# Tuning a minibinder against a bacterial glutathione peroxidase

The target is a bacterial glutathione peroxidase, a member of a family of peroxide-reducing enzymes.

Target sequence: MTIFAVDIHALSGGPAEMDRYRGHVVLVVNVASRCGLTPQYAGLQRLADTYADRGLVVLGVPCNQFASQEPGSAAEIEEFCQASYGVTFPLTEKVDVNGPGRHPLYRALVGDGPDIQWNFEKFVVGPDGAVAARFAPQTDPQDEELVAVIEKLLPSGHPATAPDRTEDGPLSRG

Starting binder, 67 residues: QTLDELASEYDDFLMGDEEYMSDADFDRFPELYNAGDREGFKRFIEEYLRNNPEVARRLEEFRRRRQ

Computed backbone of the complex, before any changes:
């Protein structure tokens, strides 16, 4: 089962419509508002801005399981993210990522692997729904290895959606 | 003092600054929390601060500013 088939609500309410992310690279991160790592929101937003037109989706998943560092309501979380970090990437409803109440999203991400360690653990999911890499909470969103995995899974920088250019390659100069 | 209170107190200072904790320390902190090992967690923090007096001093300054 891939994350694209999972039912989960958006933080603002209503279904998150995970199927929309099929064909995108998705960086999934469990997040919290009162963590020493919460400033990583700025780097996550920067990734979202940098790679939006190349098919990266950053998906934040609020979770209160680590030191009770996300106690707020959906409205409080949304207000904090907008006011403090200008977050524009999607956030889901608050869910559990470990234990018997673990949301199916995290069953799909974790599989038989180890439990989530702390706030801001990261999964890079490829366009076909395969988990390509997993990064520890302390890994910065701009970490070279993390960015390299994203870059490898995105288009090679060739502008597939650019306007049609009728020019041949350099060797075809008339 | 509960495990959550202990973890929250030190997370704000220690986890948010790569300068203070090695990768191994970053692994040990959540491992002890997730095992529910309150006494082990407390011993870890005490030993870490004992072995890193400059961090302990900066933590005191951090606490002073929060007053």
């Amino acid at each position: 089962m891939t994350i694209f088939a999972v039912d989960i609500h958006a933080l603002s309410g209503g279904p998150a419509e995970m199927d929309r992310y099929r064909g995108h690279v998705v960086l999934v991160v469990n997040v919290a508002s009162r963590c020493g790592l919460t400033p990583q929101y700025a780097g996550l937003q920067r990734l979202a801005d940098t790679y939006a037109d190349r098919g990266l989706v950053v998906l934040g998943v609020p979770c209160n399981q680590f030191a009770s560092q996300e106690p707020g309501s959906a409205a409080e979380i949304e207000e904090f993210c907008q006011a403090s970090y200008g977050v524009t990437f999607p956030l889901t409803e608050k869910v559990d990522v470990n234990g018997p109440g673990r949301h199916p999203l995290y069953r799909a991400l974790v599989g038989d692997g180890p439990d989530i360690q702390w706030n801001f653990e990261k999964f890079v999911v490829g366009p076909d729904g395969a988990v390509a890499a997993r990064f520890a909470p302390q890994t910065d969103p701009q970490d070279e290895e993390l960015v390299a995995v994203i870059e490898k899974l995105l288009p090679s920088g060739h502008p597939a959606t650019a306007p049609d250019r009728t020019e041949d390659g350099p060797l075809s100069r008339g | 003092q509960t495990l959550d209170e202990l973890a929250s107190e030190y997370d704000d200072f220690l986890m948010g600054d790569e300068e203070y904790m090695s990768d191994a320390d970053f692994d040990r902190f959540p491992e002890l929390y997730n095992a529910g090992d309150r006494e082990g967690f407390k011993r870890f923090i005490e030993e870490y601060l004992r072995n890193n007096p400059e961090v302990a001093r900066r933590l005191e300054e951090f606490r002073r500013r929060r007053q």

The site is made mostly of loops, and comprises target residues Arg34 to Leu37, Gln65 to Gln69, Ile116 to Trp118, and Pro137 with Gln138. The binder meets it with helices 1 and 2. Structures and binding outcomes here are all predictions, with no affinity measurements behind them. Each candidate is built on the working design, the best so far, and compared with it.

## D12Q/F62W

Binder Asp12, in helix 1, only grazes target Arg34, Cys35 and Gly36, while Phe62, in helix 4, has no lasting target contact. The candidate is a better predicted binder and becomes the working design.

Gln12 lies against target Arg34 and hydrogen-bonds to its backbone, and binder Ser8 gains a hydrogen bond to target Gln69. Trp62 stays off the interface, so glutamine's longer reach is the likelier explanation, though the mutations are not separated.

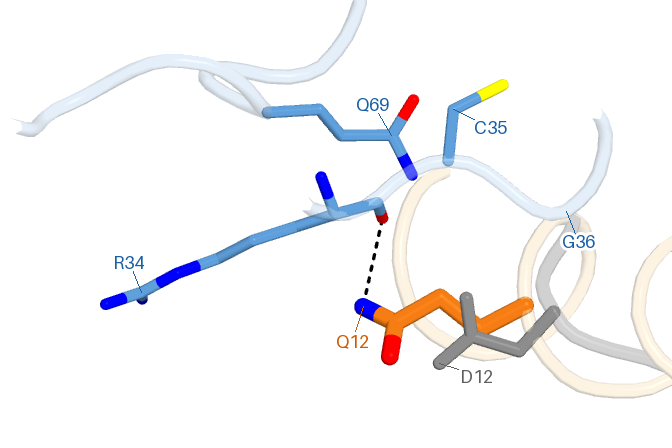
D12Q, with the old side chain in gray, the new one in orange, and target Arg34, Cys35, Gly36 and Gln69 in blue. These views use one predicted model apiece and draw its polar contacts as dashes; the description keeps to bonds found in a majority of the models.

## E19K/R38E

Neither Glu19, in a binder loop, nor Arg38, in helix 3, touches the target consistently. Predicted binding is stronger with these charge reversals, and both are carried forward.

The new side chains also make no stable contact, although binder Asp4 now rests against target Ser68, and binder Pro30 against target Gln117. The contacts offer no direct explanation; an electrostatic effect is possible.

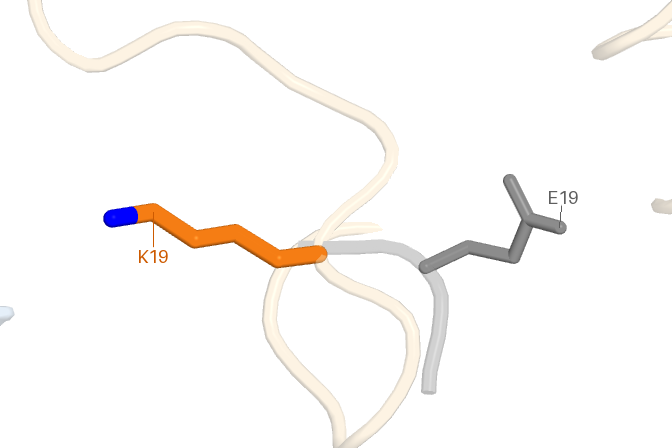
E19K, with no target residue near enough to draw.

## S8A/Q12D

In helix 1, Ser8 hydrogen-bonds to target Gln69, and Gln12 to the backbone of target Arg34. This candidate is a far poorer predicted binder and is set aside.

Ala8 and Asp12 merely brush the target. Alanine has no hydroxyl and aspartate no amide donor, so the two lost hydrogen bonds probably account for the drop, in unknown shares.

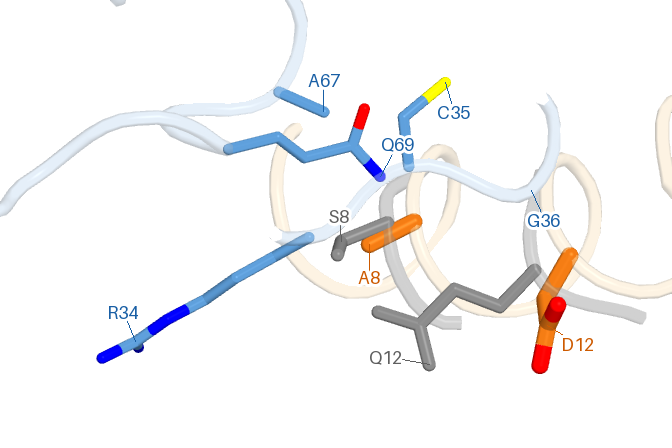
S8A and Q12D beside target Arg34, Cys35, Gly36, Ala67 and Gln69.

## D27N

Binder Asp27, in helix 2, hydrogen-bonds to target Gln117. Replacing it with asparagine leaves predicted binding about the same, and the working design keeps aspartate.

Asn27 only skims target Gln117 and Gln138, which suggests that the lost bond contributes little.

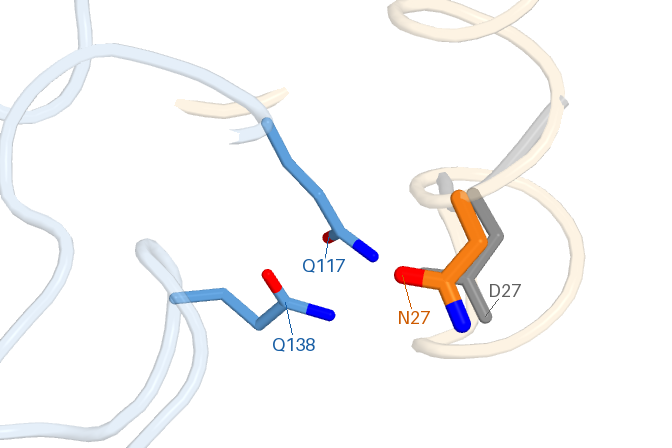
D27N with target Gln117 and Gln138.

## D4K

Early in helix 1, Asp4 sits against target Ala67 and Ser68 and hydrogen-bonds to the serine. With lysine here, predicted binding is much weaker.

Lys4 hardly engages either residue, and binder Tyr33 loses its bond to the backbone of target Gln65. A short hydrogen-bond acceptor seems to secure this loop in a way that a long, positive side chain cannot.

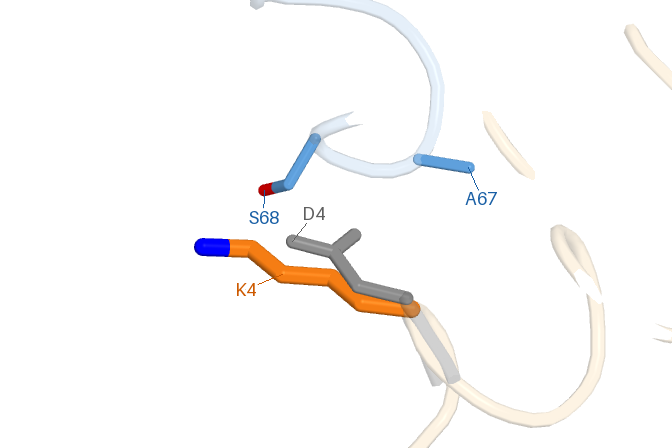
D4K next to target Ala67 and Ser68.

## P30A

Binder Pro30 lies within helix 2, touching target Gln117 and Trp118. The alanine variant is a far better predicted binder and takes over as the working design.

Ala30 keeps only the Gln117 contact, and binder Phe26 now reaches that glutamine too. Proline lacks the backbone NH that a helix uses for hydrogen bonding, so alanine may let helix 2 form and seat more favorably.

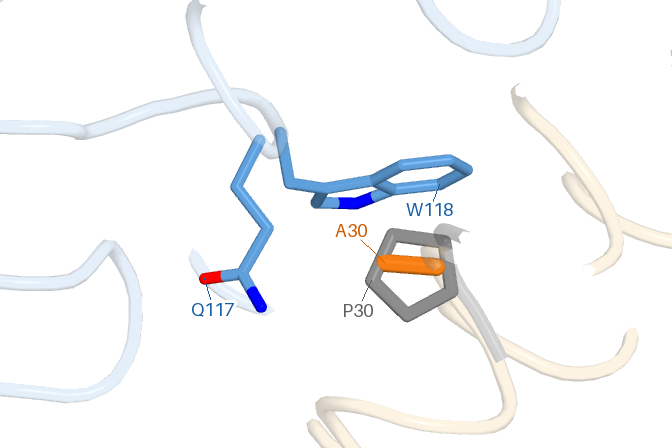
P30A with target Gln117 and Trp118.

## K19H/D27N

Binder Lys19 now grazes target Gln138, and binder Asp27 bonds to target Gln117. Predicted binding is essentially unchanged, so neither mutation is kept.

His19 brushes target Leu37, and this time Asn27 retains the hydrogen bond. Neither charge appears essential, although their effects could cancel.

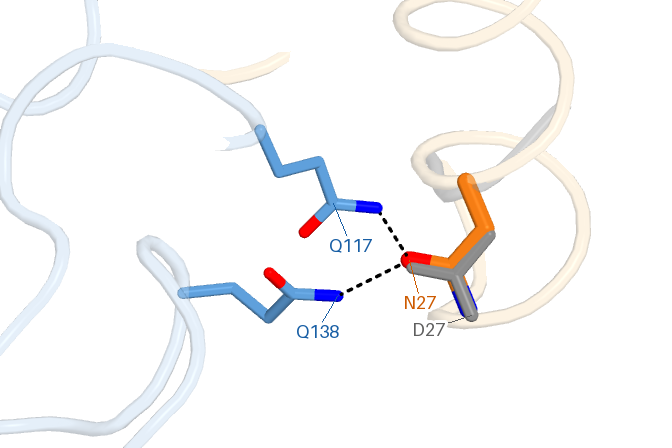
D27N near target Gln117 and Gln138.

## D23N/D27N

Both aspartates belong to helix 2, where Asp23 leans on target Gln138 and Asp27 bonds to target Gln117. The candidate is a comparable predicted binder, and the working design stands.

Asn23 adds a hydrogen bond to Gln138 while Asn27 keeps its own. Bonds to flexible glutamine side chains may gain little over bonds to water.

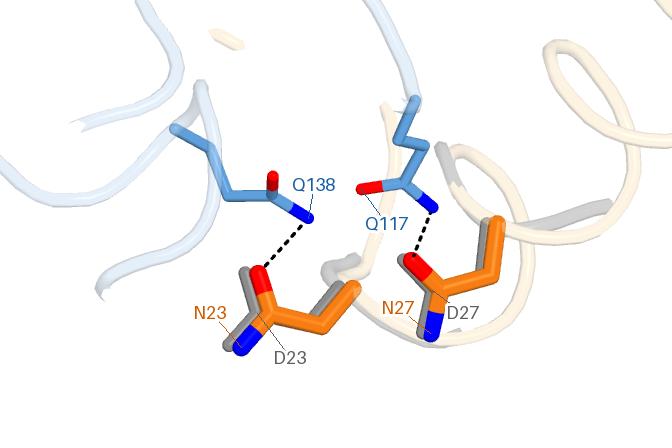
D23N and D27N with target Gln117 and Gln138.

## G16T

Binder Gly16, in the loop after helix 1, lightly touches target Gly36. Threonine makes this a poorer predicted binder.

Thr16 has the same faint contact, so the interface does not explain the result. The turn may need backbone angles that suit glycine better than a branched residue.

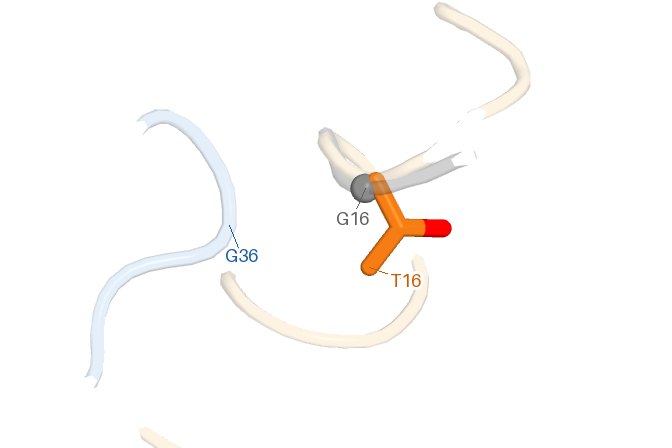
G16T beside target Gly36.

## A7F/K19L

Ala7, in helix 1, just reaches target Ala67 and Trp118, and binder Lys19 skims target Gln138. Together the mutations weaken predicted binding.

Phe7 gains no firmer contact despite its size, Leu19 has no stable partner, and binder Gln12 fits less closely against target Arg34. The ring may be poorly accommodated, but either mutation could be responsible.

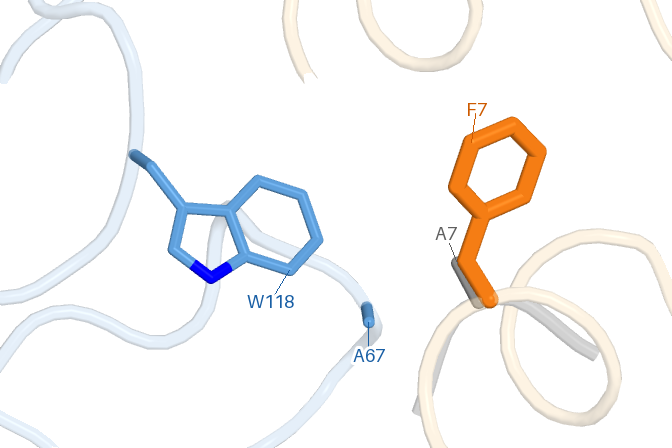
A7F with target Ala67 and Trp118.

## S8Y/F29I

Binder Ser8 hydrogen-bonds to target Gln69, while Phe29, in helix 2, rests on target Trp118. Predicted binding is far weaker for this pair.

Tyr8 spreads over target Arg34, Ala67 and Gln69 without making the hydrogen bond, and Ile29 loses touch with the tryptophan. The added surface apparently cannot replace the polar bond and aromatic contact lost together.

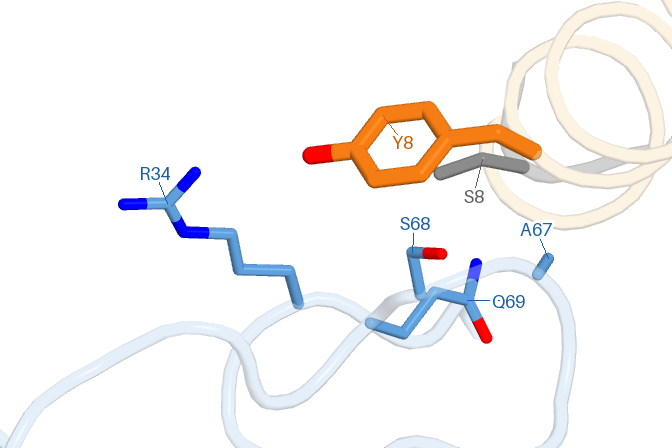
S8Y among target Arg34, Ala67, Ser68 and Gln69.

## D27R/A30V

Binder Asp27 and Ala30 both meet target Gln117, the former through a hydrogen bond. There is little change in predicted binding, and the mutations are not retained.

Arg27 only grazes target Gln138, while Val30 touches target Gln117 and Trp118. That added contact may offset those lost at binder Met15, Phe26 and position 27.

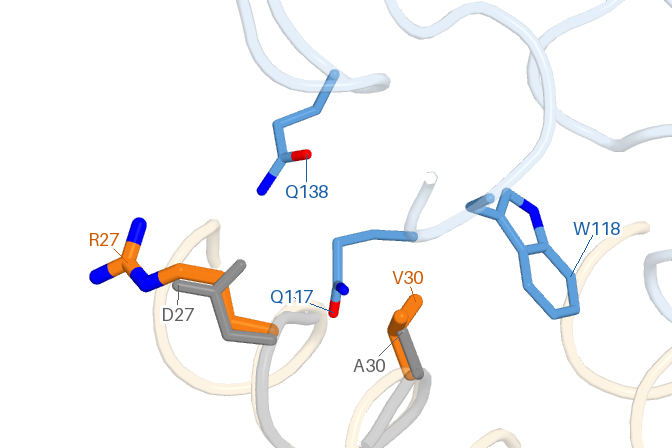
D27R and A30V with target Gln117, Trp118 and Gln138.

## A7L

Binder Ala7, in slight contact with target Ala67 and Trp118, now changes alone. The result is a much poorer predicted binder.

Leu7 brushes only Ala67, a change too small to explain the drop. Taken with the phenylalanine candidate, it suggests that bulk here hinders the seating of helix 1.

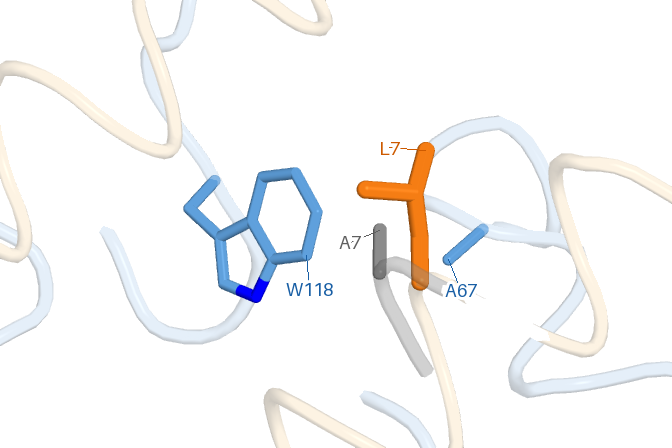
A7L near target Ala67 and Trp118.

## Q12H/Y33M

Binder Gln12 bonds to the backbone of target Arg34. Tyr33, in helix 2, bonds to the backbone of target Gln65 and Ala67 and nestles against Phe66, Ala67 and Trp118. Replacing both makes predicted binding far weaker.

His12 keeps its backbone bond and extends to target Cys35 and Gly36, whereas Met33 retains only the Trp118 contact. Losing the tyrosine's ring and hydroxyl is the probable cause, though it is not tested alone.

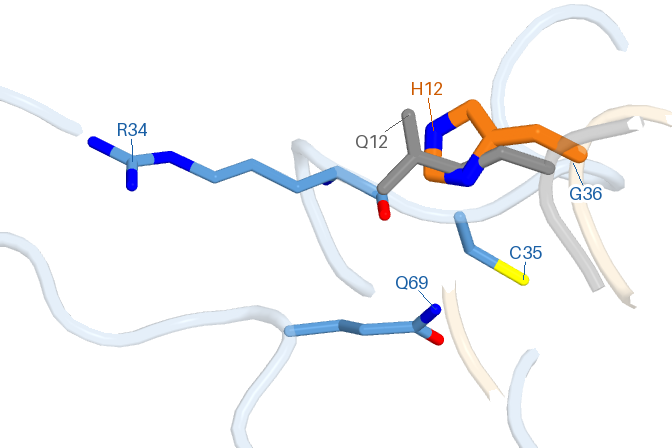
Q12H with target Arg34, Cys35, Gly36 and Gln69.

## M15K/A30Y

Met15, in helix 1, makes a hydrophobic contact with target Leu37, and binder Ala30 touches target Gln117. This combination gives a far poorer predicted binder.

Lys15 leaves the leucine, while Tyr30 reaches target Gln117, Trp118 and Pro137. Binder Asp4, Ser8 and Gln12 all lose interactions. Either the charge beside leucine or the large ring could be unsettling helix 1.

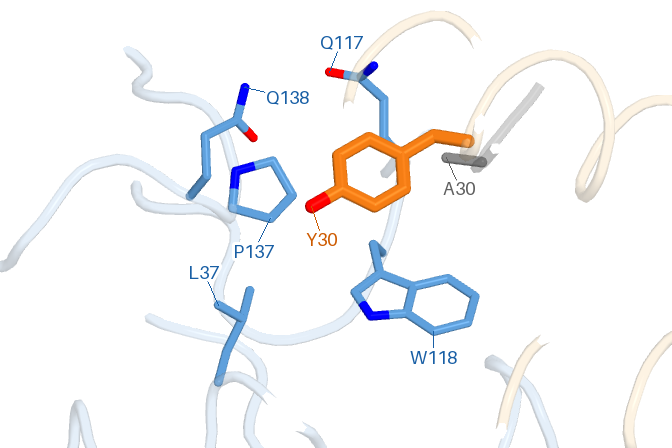
A30Y with target Leu37, Gln117, Trp118, Pro137 and Gln138.

## G16Y/D23N

Binder Gly16 lies at the fringe of target Gly36, and binder Asp23 against target Gln138. Predicted binding comes out weaker.

Tyr16 covers target Gly36 and Pro39, but Asn23 loosens from Gln138, as does binder Gln12 from target Arg34. Since D23N is tolerated alongside D27N and threonine at 16 is also unfavorable, losing glycine is the likelier cause.

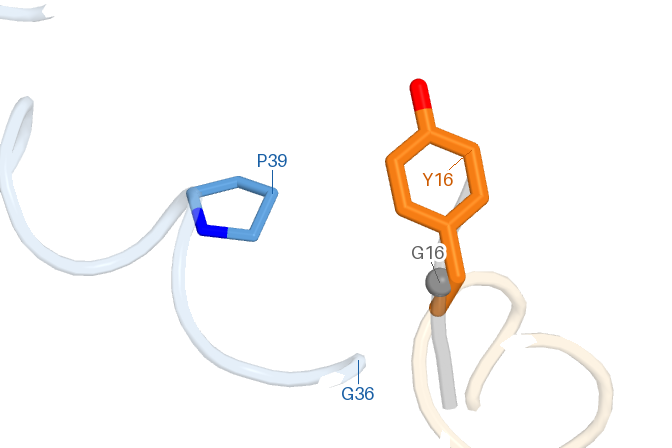
G16Y beside target Gly36 and Pro39.

## D12Q/E19K/P30A/R38E/F62W

The best design overall is the P30A candidate, which also carries D12Q/F62W and E19K/R38E. It is a far better predicted binder than the start, and its interface is modelled with confidence.

Final sequence: QTLDELASEYDQFLMGDEKYMSDADFDRFAELYNAGDEEGFKRFIEEYLRNNPEVARRLEEWRRRRQ

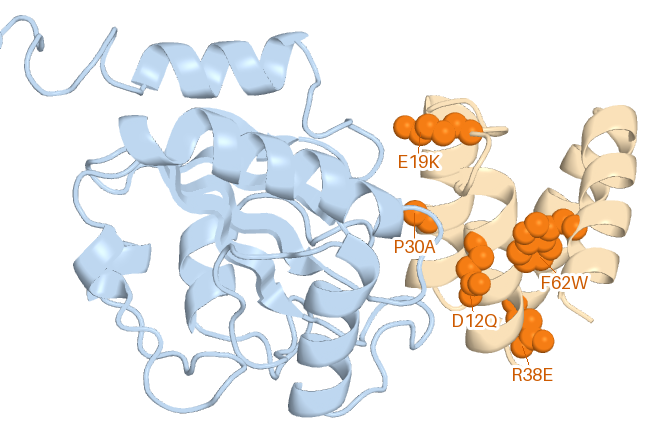
The final complex, with the target in pale blue, the binder in pale orange and side chains that differ from the start as orange spheres.

The predictions favor a binder that surrounds target Trp118 and hydrogen-bonds to the neighboring loops. Helix 2 brings the aromatic rings of Phe26, Phe29 and Tyr33 to the tryptophan, with Tyr33 and Asn34 bonding to target backbone. Helix 1 supplies polar side chains, Asp4, Ser8, Asp11 and Gln12, and the hydrophobic Met15 for target Leu37. Binder Asp11, Phe26 and Asn34 are never varied, so their roles rest on modelled contacts alone.

Small residues are favored at binder positions 7, 16 and 30: alanine, glycine and alanine, with valine apparently tolerated at 30. Positions 23 and 27 accept other polar side chains. The predictions argue against proline at 30, lysine at 4, bulk at 7 or 16, and combinations that give up the central hydrogen bonds or hydrophobic contacts, even when they add contact elsewhere.